# Binder design against a type VII secretion target from Saccharopolyspora shandongensis

A methionine on a loop stands out in this otherwise helical site, part or all of a type VII secretion target from Saccharopolyspora shandongensis. The binder was a 68-residue minibinder with three helices. All structures and binding effects here were computed rather than measured.

Target sequence: MLATPAKNEVKVATGALRSEADIWDEQADALRLIASQVAQLRMGILESGPFFLLASAHDEVVDQVHDRCREGVDRTHGVAGTLRQVADTYEQEDEDGTHAFRNLY

Starting binder: DSDFLRELRTGSGNKAILDLIDDLEDKVKKVLKEVEDSDDDDDDDDEIAQFAKMQLAQIDKLKSLLSP

In the starting model, binder helix 1 lay near target Gln27, Leu31 and Arg75. Helix 2 ran along the target from Leu54 to Val65, and helix 3 reached from its Phe51 and Met43 to Gln37. Every mutation was made in the binder, on the current lead, meaning the best design up to that point.

## 1. p.Asp3Pro

With p.Asp3Pro, predicted binding to the target moved upward. Asp3, at the start of binder helix 1, had no stable partner, whereas proline rested against target Trp24. Binder Phe4 also reached target Cys69, and binder Glu7 formed a salt bridge with target Arg75. Proline suits a helix's first turn and pairs well with aromatic rings, which may explain the gain. This variant became the current lead.

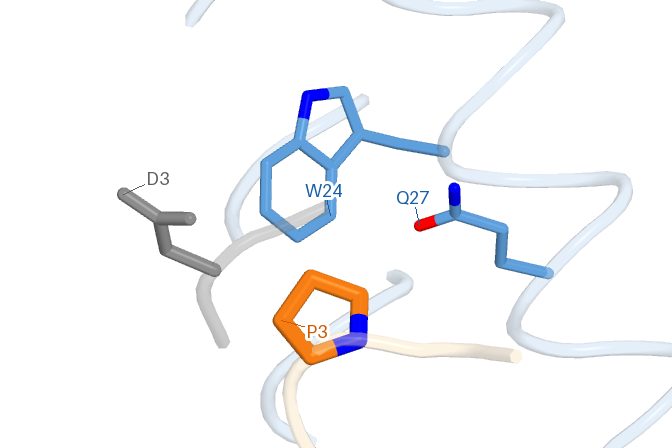
p.Asp3Pro beside target Trp24 and Gln27, with the old side chain gray, the new one orange and target residues blue. Throughout, dashed lines are the polar contacts of just the one model drawn; the text goes by what most predictions agree on, which may be fewer bonds.

## 2. p.Gln55Glu

The call for p.Gln55Glu was that predicted binding went down. Gln55, in binder helix 3, had hydrogen-bonded to the backbone of target Leu54. Glutamate lay against target Met43, Leu54 and His58 and bonded to His58 instead. It cannot donate to a backbone carbonyl as glutamine can, and here the substitute bond apparently fell short. Gln55 stayed.

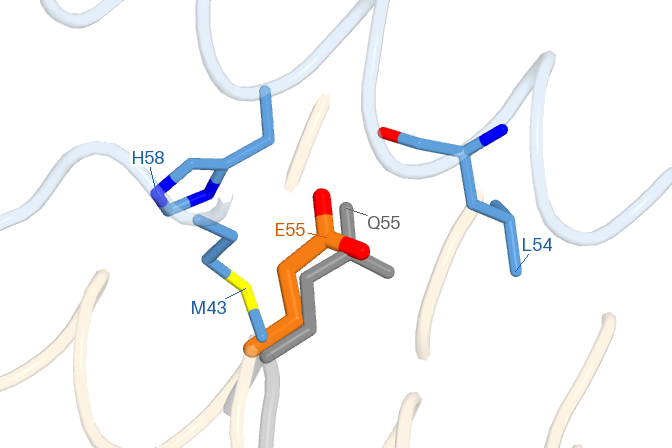
p.Gln55Glu with target Met43, Leu54 and His58.

## 3. p.Ser2Asn/p.Met54Phe/p.Pro68Gln

Judged against the current lead, p.Ser2Asn/p.Met54Phe/p.Pro68Gln had a firmer predicted hold. At the binder's ends, previously without stable contacts at these positions, Asn2 hydrogen-bonded to the backbone of target Gln27 and Gln68 met target Ile34. In helix 3, Phe54 took over methionine's contact with target Met43, while binder Gln58 lost its packing with target Leu41. No single mutation could be credited, and all three were carried forward.

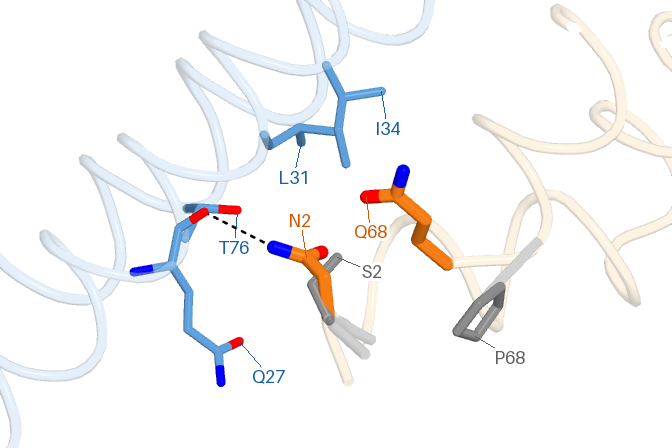
p.Ser2Asn and p.Pro68Gln with target Gln27, Leu31, Ile34 and Thr76.

## 4. p.Ile21Val

As for p.Ile21Val, the binder was predicted to bind about as well as before. Ile21 in helix 2 had leaned on target Val65; valine, a carbon shorter, only grazed target Val61 and Val65. The position seemed to tolerate a slightly smaller hydrophobic residue, but Ile21 was retained.

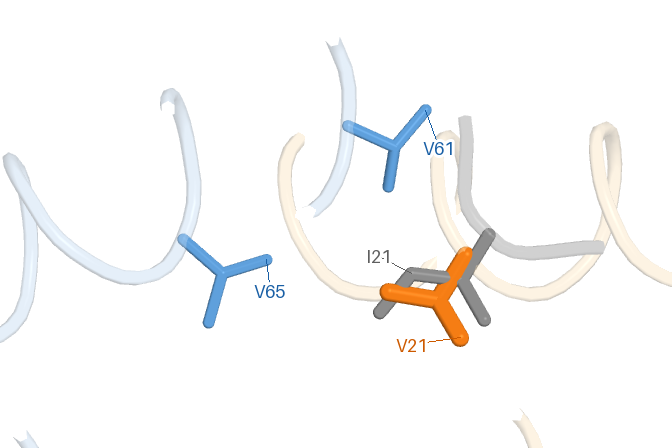
p.Ile21Val facing target Val61 and Val65.

## 5. p.Leu66Ile

For p.Leu66Ile, predicted binding showed no real movement. Leu66, late in binder helix 3, had sat against target Val65, which isoleucine merely brushed. Moving the branch preserved size and hydrophobicity, perhaps all that this position required. The lead was unchanged.

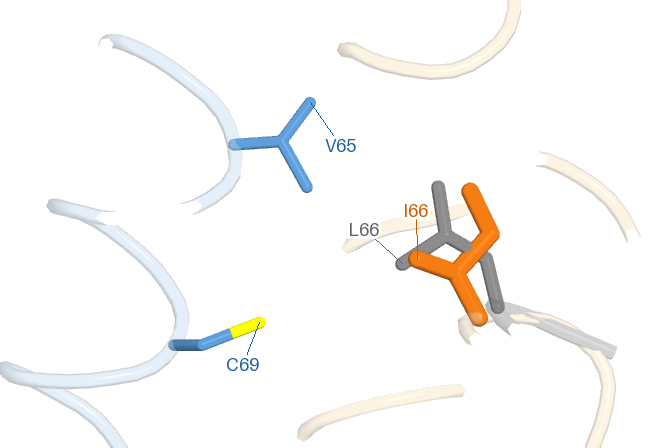
p.Leu66Ile near target Val65 and Cys69.

## 6. p.Leu5Tyr/p.Ile59Val/p.Leu66Ile

The prediction for p.Leu5Tyr/p.Ile59Val/p.Leu66Ile was that binding fell sharply. Leu5 in binder helix 1 had touched target Leu31, but tyrosine found no lasting contact, and binder Asn2 lost its bond to target Gln27. Val59, like isoleucine, only skimmed target His58, and Ile66 again brushed target Val65.

Since p.Leu66Ile alone had been neutral, suspicion fell on the other two mutations or the combination. A bulky tyrosine may have unsettled helix 1, but it was not tested alone. None was kept.

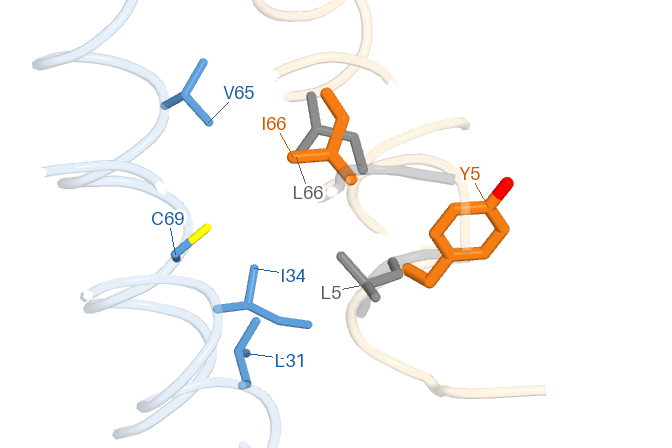
p.Leu66Ile and p.Leu5Tyr with target Leu31, Ile34, Val65 and Cys69.

## 7. p.Ile59Thr

Against the current lead, p.Ile59Thr had a looser modelled hold. Both residues made only marginal contact with target His58 from helix 3, but binder Phe4 lost target Cys69 and binder Ile17 lost target Gln64. These distant losses suggested that Ile59 supported the binder's own helical packing, a job less suited to polar threonine. Isoleucine remained.

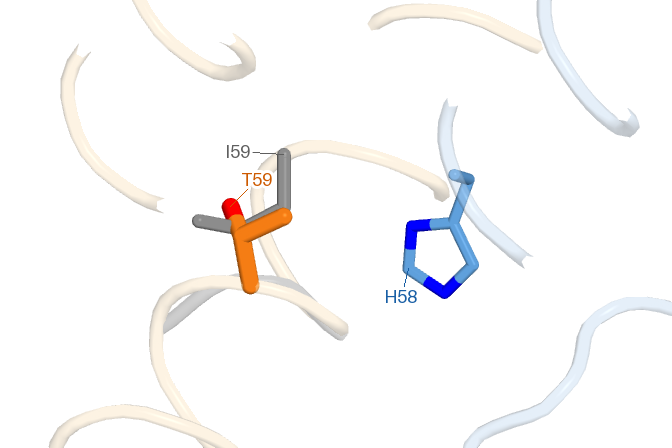
p.Ile59Thr beside target His58.

## 8. p.Leu65Trp

With p.Leu65Trp, the binder was predicted to bind far worse. Leu65 in helix 3 had fitted against target Gln37 and Val38. Tryptophan kept both and added target Leu41, so the contacts alone did not explain the drop. Its large, rigid ring may have crowded a space sized for leucine. The mutation was discarded.

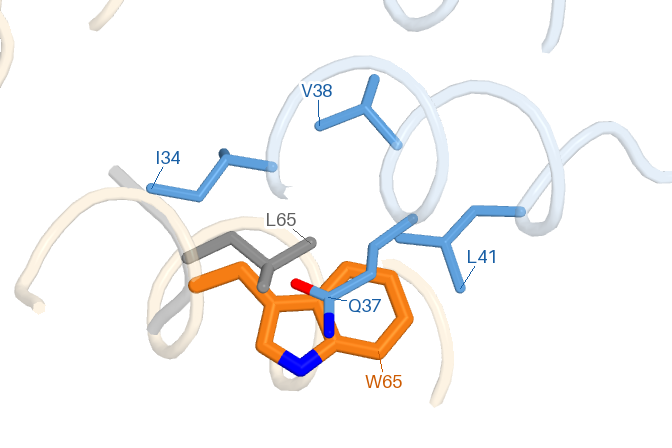
p.Leu65Trp with target Ile34, Gln37, Val38 and Leu41.

## 9. p.Gln55Glu

Tried on the newer lead, p.Gln55Glu left predicted binding about level. Glutamate again traded the backbone bond to target Leu54 for one to target His58, and stayed against target Met43 while losing its packing with Leu54. The contacts did not show why the earlier penalty vanished. The exchange helped in neither background, and Gln55 was kept.

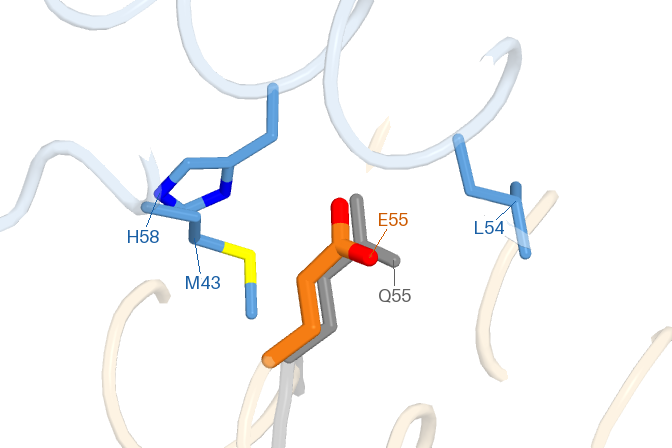
p.Gln55Glu among target Met43, Leu54 and His58.

## 10. p.Leu8Ile

The call for p.Leu8Ile was that predicted binding went up. Leu8 in binder helix 1 had touched target Leu31 in the starting design, but by now it had no persistent target contact, and neither did isoleucine. The contacts offered no explanation, though a better fit within the binder was possible. This variant became the lead.

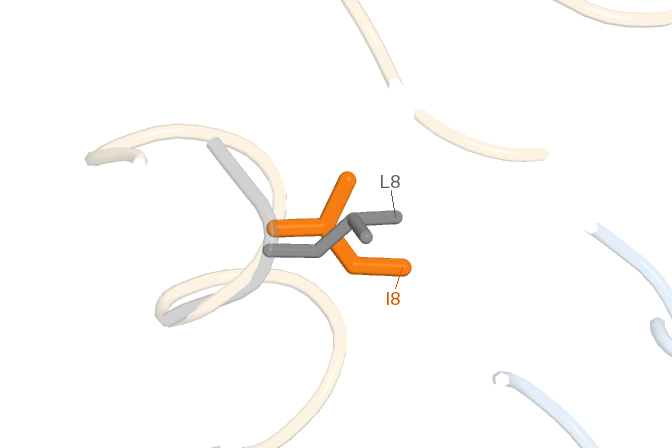
p.Leu8Ile, with no target residue close enough to be drawn.

## 11. p.Phe4Pro

Compared with the current lead, p.Phe4Pro had a much looser predicted hold. Phe4 in binder helix 1 had nestled among target Leu31, Arg68, Cys69 and Gly72. Proline kept none of these, the pose shifted, and binder Asn2 lost its bond to target Gln27. The phenyl ring probably anchored the helix in the room left by the target's glycine, beyond proline's reach. Phe4 stayed.

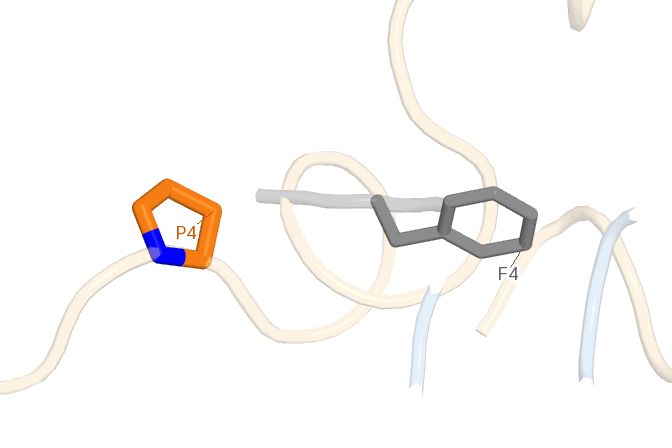
p.Phe4Pro with the old binder laid onto the new pose and no target residue close enough to be drawn.

## 12. p.Leu24Gly

As for p.Leu24Gly, the binder ended up with far weaker computed binding. Leu24 in helix 2 had covered target Ala57, His58 and Val61. Glycine left them without this partner, and binder Ile17 and Ile21 both came away from target Val65. Removing a hydrophobic side chain while making the backbone more flexible probably loosened the whole helix. The variant was dropped.

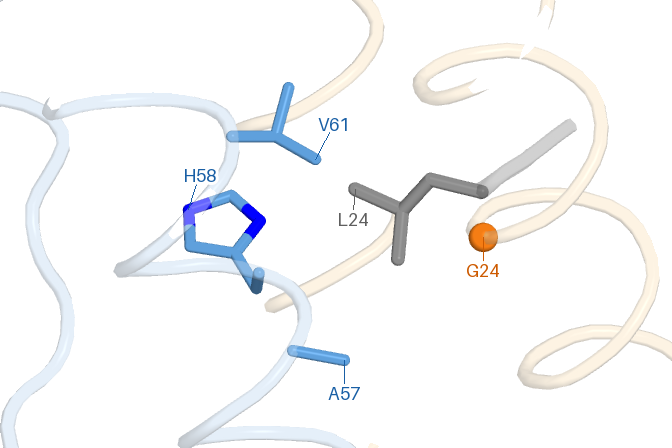
p.Leu24Gly opposite target Ala57, His58 and Val61.

## 13. p.Ile21Val/p.Phe54Ile/p.Gln68Leu

For p.Ile21Val/p.Phe54Ile/p.Gln68Leu, predicted binding moved downward. Val21 again only grazed target Val61 and Val65, Ile54 still met target Met43, and Leu68 lost the contact that glutamine had made with target Ile34. Binder Gln58 gained packing and a backbone hydrogen bond with target Leu41, but binder Asn2 lost its bond to target Gln27. The earlier neutrality of p.Ile21Val pointed toward the other mutations without separating them. The lead stood.

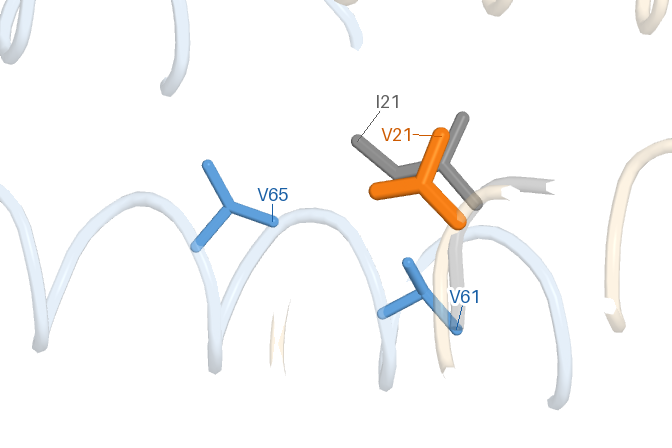
p.Ile21Val with target Val61 and Val65.

## 14. p.Glu7Asp/p.Gln58Glu/p.Leu62Val

The prediction for p.Glu7Asp/p.Gln58Glu/p.Leu62Val was that binding dropped steeply, and the variant could not be placed reliably on the target. In the lead, binder Glu7 had only lightly touched target Arg75, as Gln58 had target Gln40, Leu41 and His58. Binder Leu62 had sat among target Val38, Leu41 and Val65. Shortening it may have opened a hydrophobic gap, with a new charge nearby, but no mutation was isolated and the new contacts were unknown. All were set aside.

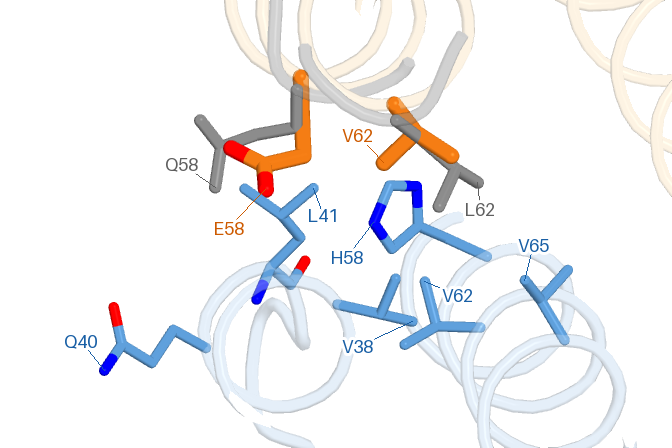
p.Leu62Val and p.Gln58Glu, laid onto the earlier design's pose, with target Val38, Gln40, Leu41, His58, Val62 and Val65.

## 15. p.Phe54Tyr

Beside the current lead, the predicted hold of p.Phe54Tyr was neither firmer nor looser. Either ring lay against target Met43 from binder helix 3. Methionine pairs readily with aromatic faces, and the added hydroxyl apparently made little difference. Phe54 was retained.

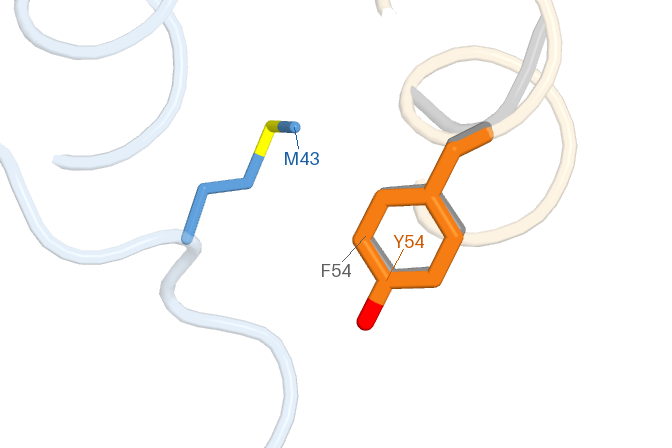
p.Phe54Tyr against target Met43.

## 16. p.Gly11Glu

With p.Gly11Glu, the binder was predicted to bind better. Gly11, in the loop after helix 1, had made no stable target contact. Glutamate formed a salt bridge with target Arg68, and binder Gln55 gained packing with target Leu54. The loop probably let the acid reach the arginine without giving up any hydrophobic contact. This variant took the lead.

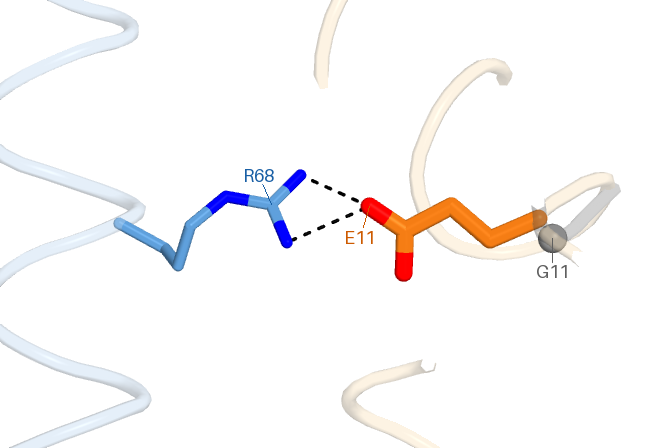
p.Gly11Glu with target Arg68.

## 17. p.Ile17Asp

For p.Ile17Asp, predicted binding moved steeply downward. Ile17 in binder helix 2 had rested against target Val65 and Arg68; aspartate kept both and added a salt bridge to Arg68. Helix 1 contacts rearranged: binder Asn2 and Leu5 met target Trp24, and Ile8 met target Arg75. Meanwhile, binder Asn2 lost its bond to target Gln27, Pro3 left target Trp24, and Phe4 left target Leu31.

Burying a charge beside a valine probably cost more than the bridge returned, especially with binder Glu11 already paired to that arginine in the lead. Ile17 was kept.

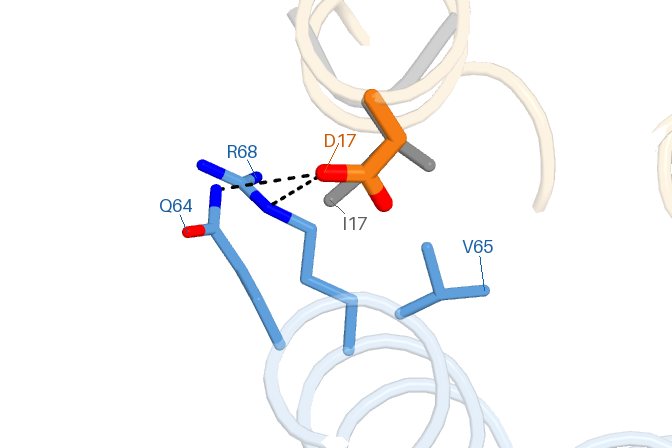
p.Ile17Asp with target Gln64, Val65 and Arg68.

## What the target wants

The best design was variant 16, carrying p.Ser2Asn/p.Asp3Pro/p.Leu8Ile/p.Gly11Glu/p.Met54Phe/p.Pro68Gln. Its predicted binding was far better than the starting binder's, and its interface was modelled with confidence.

Final binder: DNPFLREIRTESGNKAILDLIDDLEDKVKKVLKEVEDSDDDDDDDDEIAQFAKFQLAQIDKLKSLLSQ

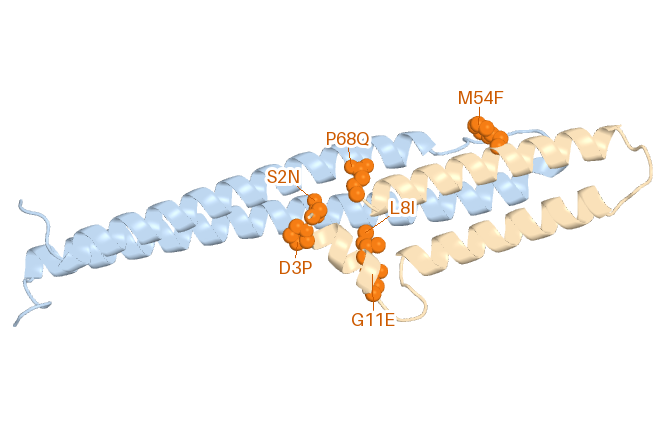
The final complex, with the target pale blue, the binder pale orange and side chains that differ from the start as orange spheres.

The predictions favored a well-fitted hydrophobic interface. Its clearest supports were binder Phe4 beside target Gly72, Ile17 on target Val65, Leu24 over target Ala57, His58 and Val61, and Leu65 against target Gln37 and Val38. Binder Leu62 and Phe51 also lay among hydrophobic target residues, though neither was tested alone. Binder positions 21 and 66 tolerated similar aliphatic residues, and position 54 accepted phenylalanine or tyrosine against target Met43. Isoleucine was preferred at positions 8 and 59 despite little direct contact.

Around that core, the predictions favored binder Pro3 against target Trp24 and a loop glutamate, Glu11, reaching target Arg68. Binder Glu7 paired with target Arg75, while Asn2 and Gln55 bonded to the target backbone.

They disfavored stripping the anchoring side chains at binder positions 4 and 24, tryptophan at 65, threonine at 59 and aspartate at 17. An added contact or salt bridge was not enough when it came at the expense of a well-fitted hydrophobic residue.